The binder studied here covers a mixed surface of helix, strand and loop on a GIY-YIG domain-containing protein from Archaeoglobales, including stretches near both ends of the target chain. All structures and binding effects described here are computed, and none has been measured.

Target sequence: MVKGRSYILVLKLDRESIVEVGALGKIVFKPGYYLYVGSAKVGVSRICRHFRREKKLKWHIDYLSVVAEPLHAYLFHREECDVAAMLAERFECIPRFGCSDCLCRSHLFYSAKLPTFHAPILRPEDCR

Starting minibinder: NREERAETFYQLLDLNIFDPEQVEDEAAAERLRQQNEAYAQQTLAFFRSLPPADQRFIIQDMERNGHSRPMLAAVRAIHAQ

Here is the predicted structure of the unmutated complex.
């Protein structure tokens, strides 16, 4: 089985929220959709973790997912930073979010409208 | 090796991640559709260049991973020739 390398997690935020994101401090998130880029190299189970509500807060994305609903993820065979760079061409970013290991400005992006991508979808029901 | 060739195939599939139906500017959307078609043809040309055993491996892997039905149908047709 050829494994994917990266994913985009889509989250919905219904109302403006102030969230303390670890060392990044307090961030004001406006309502809409958020696009989080992560690594799929360790497998789908890491992505499925995002769909569960009971989890320890480990990554920047965990803090956002307390208030934002994860909808589904798109899967890619491109590297995580390549996908983040492509998103940066079209979407506003939340600076320094989730990018400790790369030169990207961010791995979290914002869209006022629900985005779709040309990629396979992983949904919560696929995680059983 | 075979796994590397399969990875190359999948990376060609991912050359453009954007959906033309999400682009409000019709001229930009049309350019994106044309680019997606060009990438699809590049992907199929690469697949066509592979030995039958590699083609079979990719088809079987796509079936297990639930990849897009249109691309799966296209590579199946090439392999059957």
């Amino acid at each position: 089985m050829v494994k994917g390398r990266s994913y985009i997690l889509v989250l919905k935020l219904d109302r403006e929220s102030i969230v303390e994101v670890g060392a990044l401090g307090k961030i004001v998130f406006k309502p809409g959709y958020y696009l989080y880029v992560g690594s799929a190299k360790v497998g789908v189970s890491r992505i499925c973790r995002h769909f569960r509500r009971e989890k320890k807060l480990k990554w920047h994305i965990d803090y956002l997912s307390v208030v934002a609903e994860p909808l589904h993820a798109y899967l890619f065979h491109r590297e995580e930073c390549d996908v983040a760079a492509m998103l940066a061409e079209r979407f506003e970013c939340i600076p320094r979010f989730g990018c400790s290991d790369c030169l990207c400005r961010s791995h979290l992006f914002y869209s006022a409208k629900l985005p779709t991508f040309h990629a396979p979808i992983l949904r919560p029901e696929d995680c059983r | 090796n075979r796994e590397e060739r399969a990875e190359t195939f999948y990376q060609l599939l991912d050359l453009n991640i954007f959906d033309p139906e999400q682009v409000e500017d019709e001229a930009a959307a049309e350019r994106l559709r044309q680019q997606n078609e060009a990438y699809a043809q590049q992907t199929l040309a690469f697949f066509r260049s592979l030995p039958p055993a590699d083609q079979r491996f990719i088809i079987q892997d796509m079936e297990r991973n639930g990849h897009s039905r249109p691309m799966l149908a296209a590579v199946r047709a090439i392999h059957a020739q």

The starting design, which the modelling cannot place reliably on the target, serves as the first lead. Each variant is built on the current lead and compared with it.

## Position 14

Arginine in place of Asp14, in the binder's first helix, is predicted to weaken binding. The change reverses a charge, but neither design has a dependable placement, so contacts cannot explain the result. Asp14 stays.

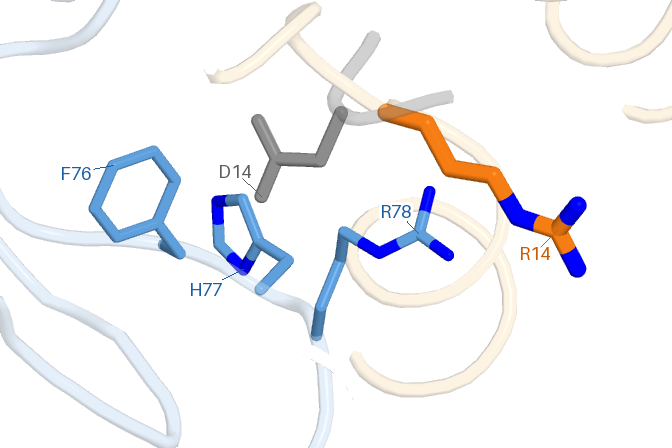
Arginine in place of Asp14 near target Phe76, His77 and Arg78, with the old side chain gray, the new one orange and target residues blue. Here and below, any dashes link polar atoms that lie close in one sampled model; the discussion ignores those that don't recur across predictions.

## Positions 38 and 65

Arginine in place of Ala38, with histidine in place of Asn65, is expected to enhance affinity. A defined interface emerges, in which His65 of the third helix rests against target Met1, while Arg38 of the second makes no lasting contact. The contributions cannot be separated, and both changes enter the current lead.

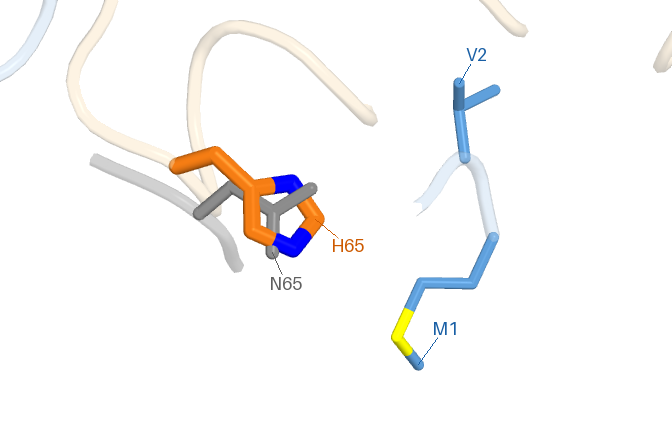
Histidine in place of Asn65, with target Met1 and Val2.

## Positions 10 and 23

This variant has asparagine in place of Tyr10 and tyrosine in place of Val23, and is expected to reduce affinity. The complex becomes uncertain again. Tyr10 had lain against target Val2 and His77, whereas Val23, in a loop, had no consistent partner. Losing the aromatic ring is a plausible cause, though added bulk at 23 may also matter. Neither change is kept.

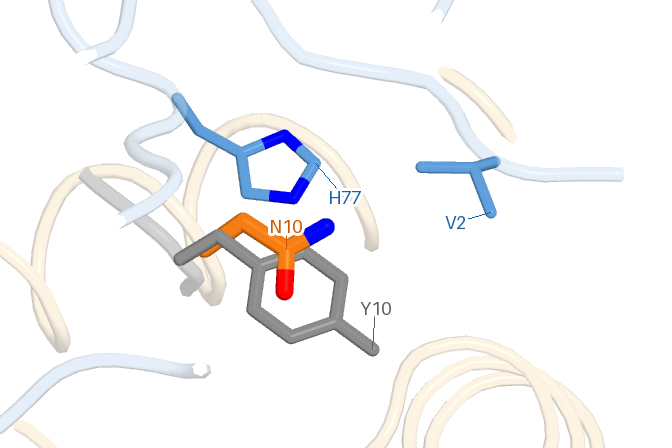
Asparagine in place of Tyr10, with target Val2 and His77.

## Positions 46 and 67

Tyrosine in place of Phe46 and glycine in place of His67 leave predicted binding essentially unchanged. Position 46, in the second helix, has no stable contact with either side chain, and glycine gives up the contact between loop residue 67 and target Pro120. New hydrogen bonds, from the binder's Gln11 backbone to target Arg78 and from Gln22 to target Thr116, may compensate. The current lead stands.

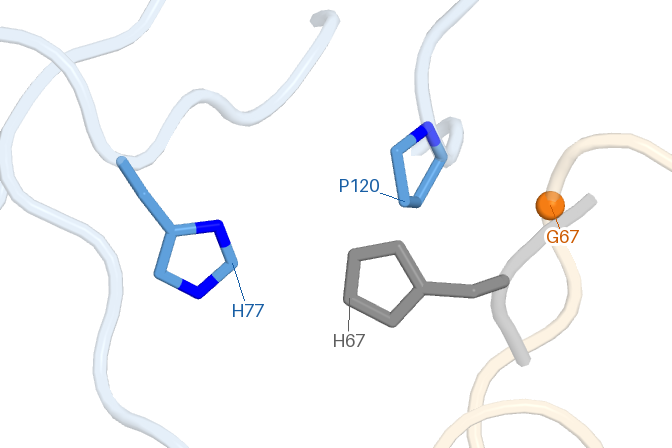
Glycine in place of His67, with target His77 and Pro120.

## Positions 17 and 22

Alanine in place of Ile17, together with aspartate in place of Gln22, is predicted to strengthen binding greatly. Both lie in the loop after the first helix. Ala17 gives up isoleucine's contacts with target Met86 and Phe117, but keeps Phe76 and a backbone-to-backbone hydrogen bond with His118. Where Gln22 only grazed target Leu114, Pro115 and Thr116, Asp22 sits against Pro115 and hydrogen-bonds to the Thr116 backbone.

The binder's Glu7 and Gln11 also gain hydrogen bonds to target His77 and Arg78, respectively, while Asp19 leaves target His118 and Glu24 loses a salt bridge to target Lys113. The shorter side chains may let the loop seat better, although neither can be credited alone. Both are carried forward.

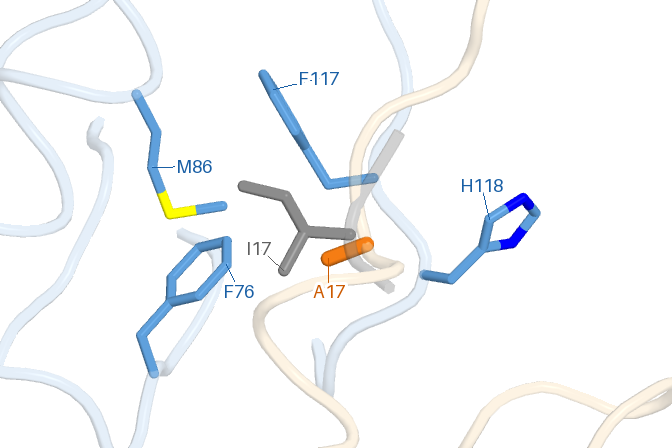
Alanine in place of Ile17, with target Phe76, Met86, Phe117 and His118.

## Positions 7 and 22

With threonine in place of Glu7 and tryptophan in place of Asp22, predicted binding weakens sharply. Glu7, in the first helix, had formed a salt bridge with target Arg5 and a hydrogen bond with His77; the shorter, neutral threonine merely brushes them. Tryptophan lies against target Lys113 and Pro115 but lacks the bond to Thr116. Binder residues Leu15, Phe18 and Val23 lose contacts too. The missing polar anchors probably matter, and the variant is dropped.

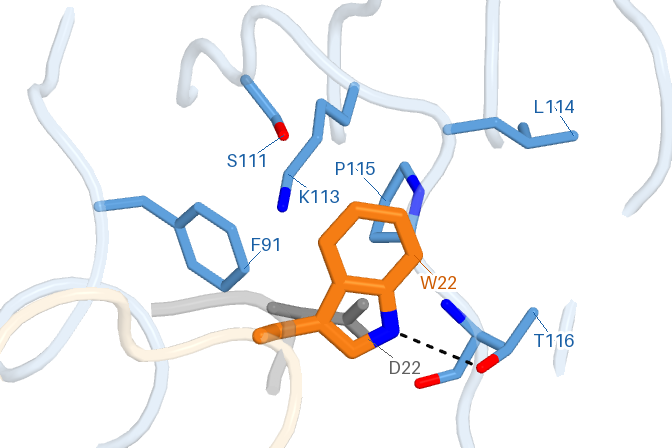
Tryptophan in place of Asp22, with target Phe91, Lys113, Pro115 and Thr116.

## Positions 7 and 18

Phenylalanine in place of Glu7 and valine in place of Phe18 are expected to reduce affinity greatly. Phe7 touches target Val2, Arg5 and His77 but cannot reproduce glutamate's polar bonds. In the binder's loop, Phe18 had spanned target Met86, Leu87, Arg90, Phe91 and Phe117, and valine falls short of Leu87 and Phe91. Further contacts along the first helix disappear. Either change could be responsible, and neither is retained.

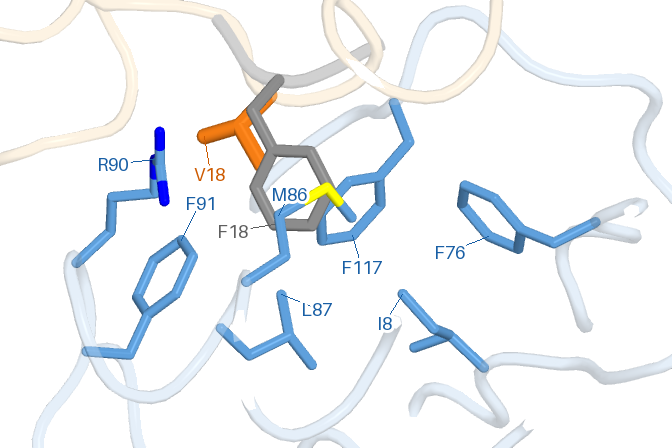
Valine in place of Phe18, with target Met86, Leu87, Arg90, Phe91 and Phe117.

## Positions 17 and 22 revisited

A variant with glutamate in place of both Ala17 and Asp22 is predicted to weaken binding severely. It has no reliable placement to compare with the current lead, which stays. Position 17 faces target Phe76, where burying a charge would probably be costly, and a longer acid at 22 may fit the Thr116 backbone poorly.

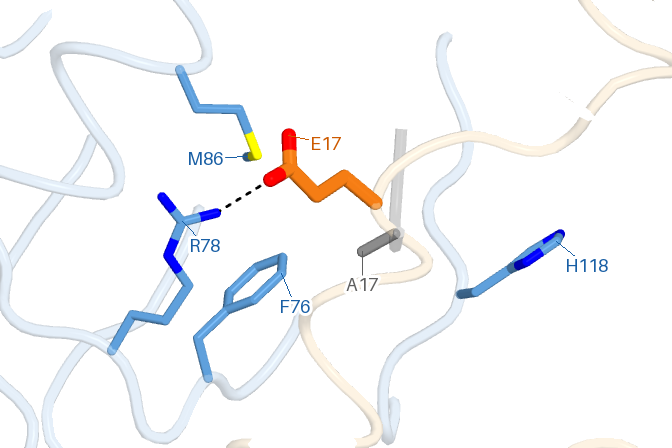
Glutamate in place of Ala17, with target Phe76, Arg78, Met86 and His118.

## Positions 10 and 17

Isoleucine in place of Tyr10, combined with methionine in place of Ala17, brings a large fall in expected affinity. The binding arrangement is again unresolved. Isoleucine removes the ring that lay against target His77, and methionine may crowd the space beside target Phe76. Isoleucine at 17 was earlier compatible with a defined complex, so size alone is an incomplete explanation. Both changes are discarded.

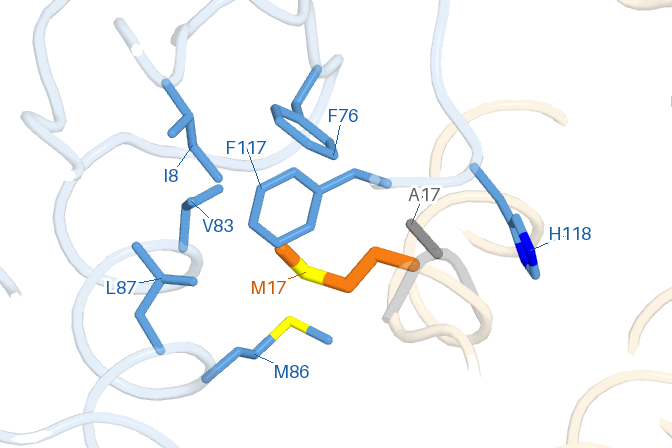
Methionine in place of Ala17, with target Phe76, Met86, Phe117 and His118.

## Position 67

On its own, leucine in place of His67 is expected to reduce affinity. Both side chains touch target Pro120, so the contacts offer no explanation, especially as the earlier variant containing glycine lost that contact at no net cost. His67 remains.

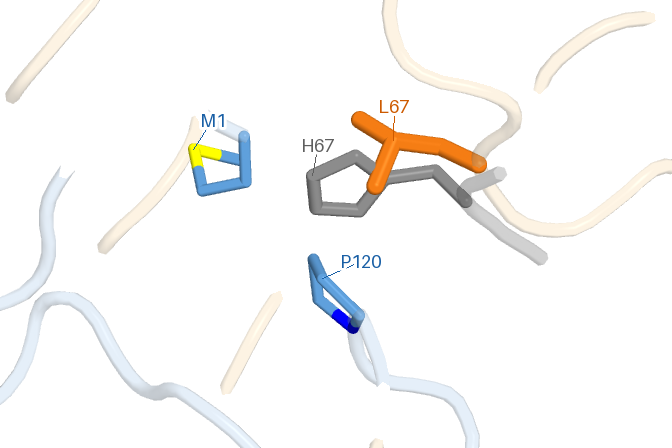
Leucine in place of His67, with target Met1 and Pro120.

## Positions 18 and 22

Predicted binding is much weaker with isoleucine in place of Phe18 and serine in place of Asp22. Serine preserves the hydrogen bond to the target's Thr116 backbone, and the binder's Asp19 gains bonds to the same residue. Isoleucine, like valine, misses target Leu87 and Phe91, while binder residues Asp14, Leu15 and Val23 lose contacts. This points toward the missing ring, without clearing serine. The current lead is unchanged.

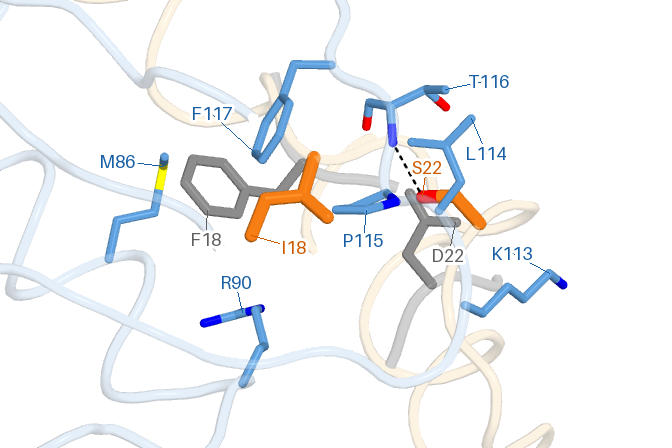
Isoleucine in place of Phe18 and serine in place of Asp22, with target Met86, Arg90, Pro115, Thr116 and Phe117.

## Position 32

Tryptophan in place of Leu32, in the second helix, is predicted to weaken binding. Leucine rests against target Arg90, and tryptophan extends to Glu89 as well. However, the binder's Gln35 loses its hydrogen bond to Arg90, and Phe18 parts from target Phe91. The bulky ring seems to disturb its neighbors, so Leu32 is kept.

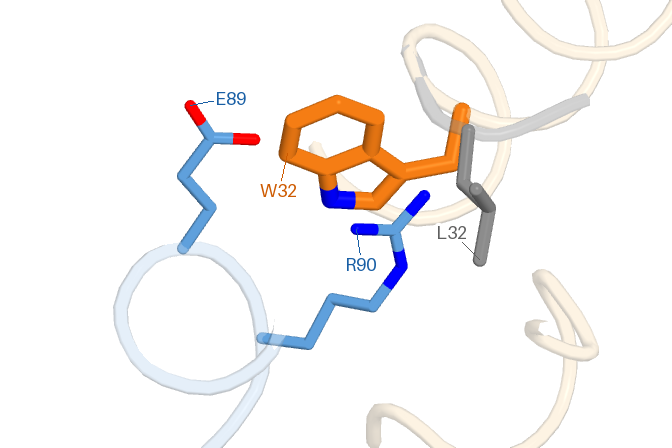
Tryptophan in place of Leu32, with target Glu89 and Arg90.

## Position 18

Tyrosine in place of Phe18 is expected to reduce affinity sharply. Only a hydroxyl group is added, yet the binder can no longer be placed with confidence. The largely nonpolar pocket around target Met86, Leu87, Phe91 and Phe117 may offer that group neither room nor a hydrogen-bonding partner. Phe18 stays.

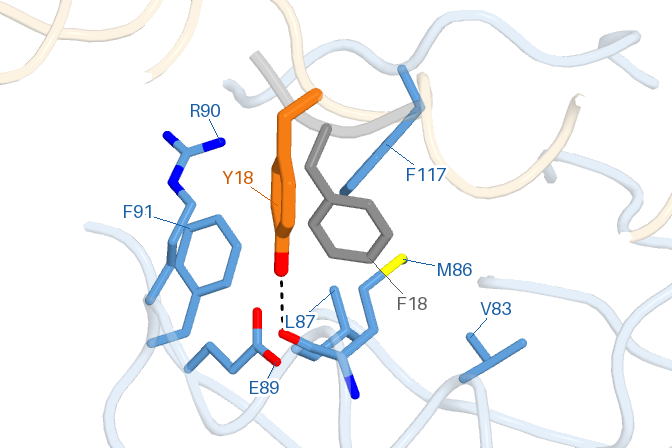
Tyrosine in place of Phe18, with target Met86, Leu87, Arg90, Phe91 and Phe117.

## Positions 10 and 18

Phenylalanine in place of Tyr10 and alanine in place of Phe18 together weaken predicted binding greatly. Phe10 still meets target His77 and also touches Val2, but Ala18 only skims target Met86, Arg90 and His118. The binder's Asn16, Asp19 and Asp61 gain hydrogen bonds, while Glu7 and Gln11 each lose one. The vacated pocket is the likelier cause, and the variant is set aside.

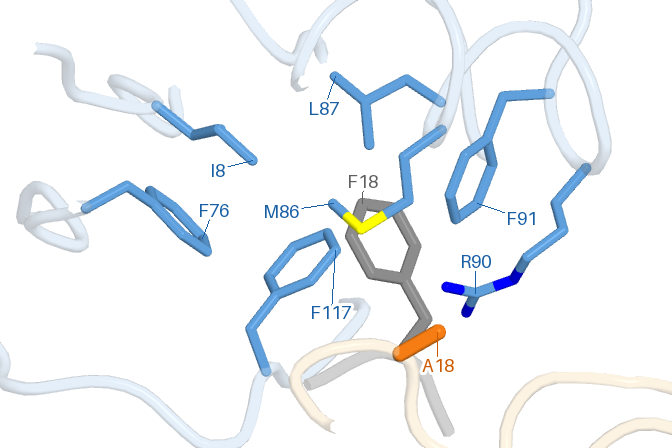
Alanine in place of Phe18, with target Met86, Leu87, Arg90, Phe91 and Phe117.

## Position 35

Aspartate in place of Gln35, in the second helix, is expected to enhance affinity. Glutamine's hydrogen bond to target Arg90 becomes a salt bridge. Since nothing else is changed, the gain plausibly comes from pairing a negative carboxylate with the positive arginine. This variant becomes the current lead.

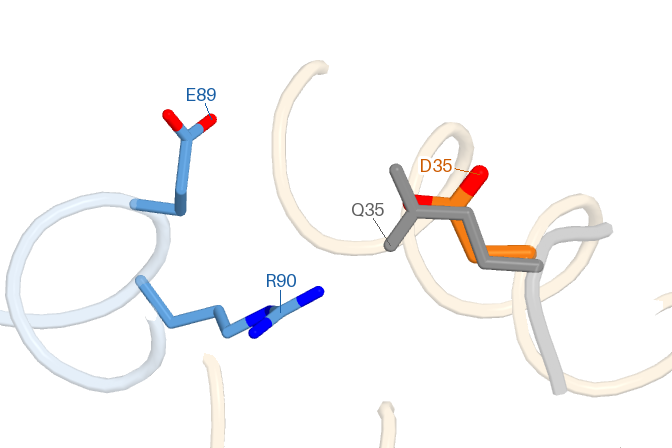
Aspartate in place of Gln35, with target Glu89 and Arg90.

## Positions 15 and 32

Methionine in place of Leu15, with phenylalanine in place of Leu32, is predicted to weaken binding. Met15, in the first helix, keeps leucine's contacts with target Arg78 and Met86. Phe32 reaches target Glu89 as well as Arg90, but the binder's Asp35 loses its salt bridge, and Phe18 shifts from target Phe91 toward Ile8 and Phe76. The resemblance to the tryptophan variant suggests that bulk at 32 is the problem. Both leucines stay.

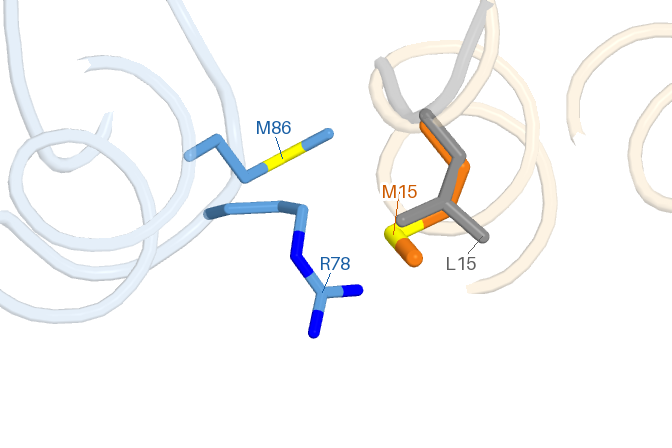
Methionine in place of Leu15, with target Arg78 and Met86.

## Positions 15 and 19

Expected affinity drops steeply with glutamine in place of Leu15 and tyrosine in place of Asp19. Gln15 keeps target Arg78 but loses Met86. Loop residue Asp19 had scarcely reached target Thr116, whereas tyrosine covers Thr116, Phe117 and His118 and hydrogen-bonds to the histidine. These additions may fail to repay the lost hydrophobic contact, or may themselves strain the loop. Neither change is adopted.

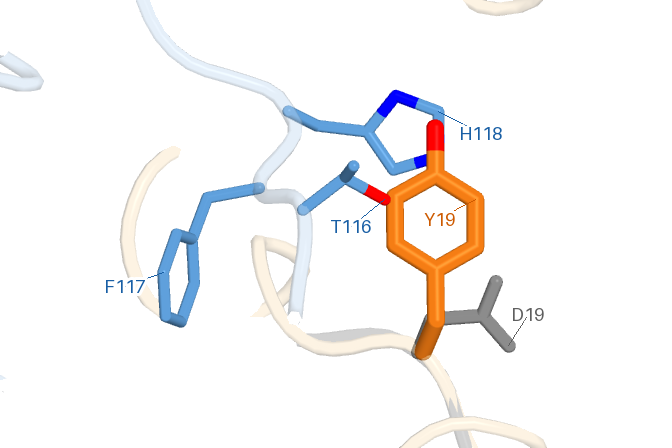
Tyrosine in place of Asp19, with target Thr116, Phe117 and His118.

## Position 22

Glutamate in place of Asp22, here as the sole change, is predicted to weaken binding greatly. It still touches target Pro115, but its hydrogen bond goes to the Thr116 side chain instead of the backbone. Binder residues Glu7, Phe18 and Val23 lose interactions with target His77, Phe91 and Arg90, respectively. With charge conserved, the extra methylene appears to displace the binder, which could also account for the earlier double-glutamate result. Asp22 is retained.

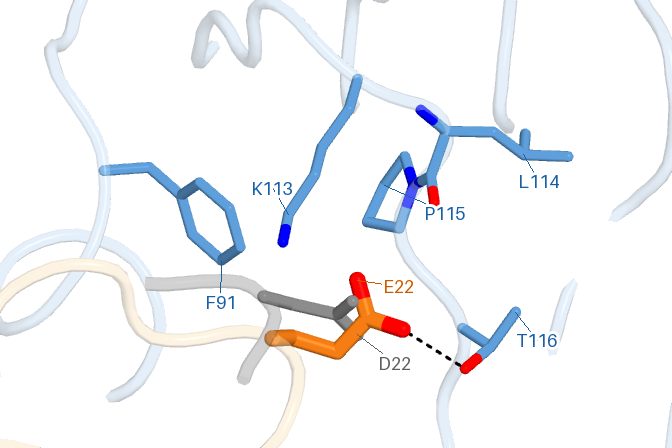
Glutamate in place of Asp22, with target Phe91, Pro115 and Thr116.

## What the target asks of a binder

The best design overall carries Ala17, Asp22, Asp35, Arg38 and His65. Its modelled interface is well defined, and it is predicted to bind far more strongly than the starting design.

Final sequence: NREERAETFYQLLDLNAFDPEDVEDEAAAERLRQDNERYAQQTLAFFRSLPPADQRFIIQDMERHGHSRPMLAAVRAIHAQ

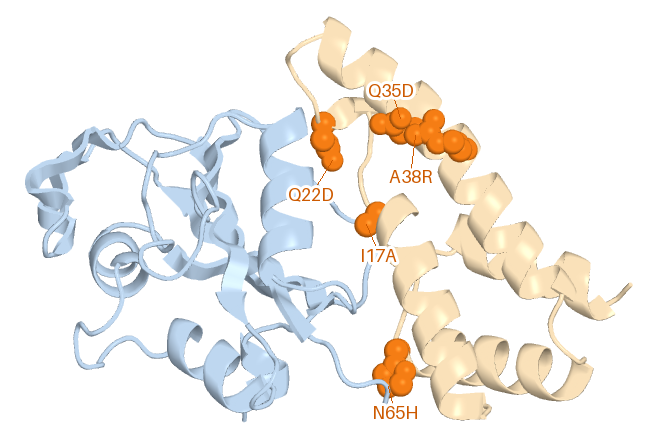
The whole final complex, with the target pale blue, the binder pale orange and side chains that differ from the start as orange spheres.

The predictions favor phenylalanine at binder position 18, filling the pocket formed by target Met86, Leu87, Arg90, Phe91 and Phe117. They also favor short acids: Asp22 for the target's Thr116 backbone and Asp35 for its Arg90. These preferences have support from single changes, as does leucine over tryptophan at 32.

With less certainty, they favor a small residue at 17 against target Phe76, leucine at 15 against Met86, an aromatic ring at 10 against His77, and glutamate at 7 for Arg5 and His77. The binder's Gln11 and Asp14 add hydrogen bonds around target His77 and Arg78, while His65 and His67 cover the edge at target Met1, Val2 and Pro120.

The models argue against shrinking or hydroxylating Phe18, lengthening Asp22, enlarging Leu32, and placing arginine at 14 or leucine at 67. On this surface, they favor side chains that fit precisely over larger ones that touch more of the target while unsettling existing contacts.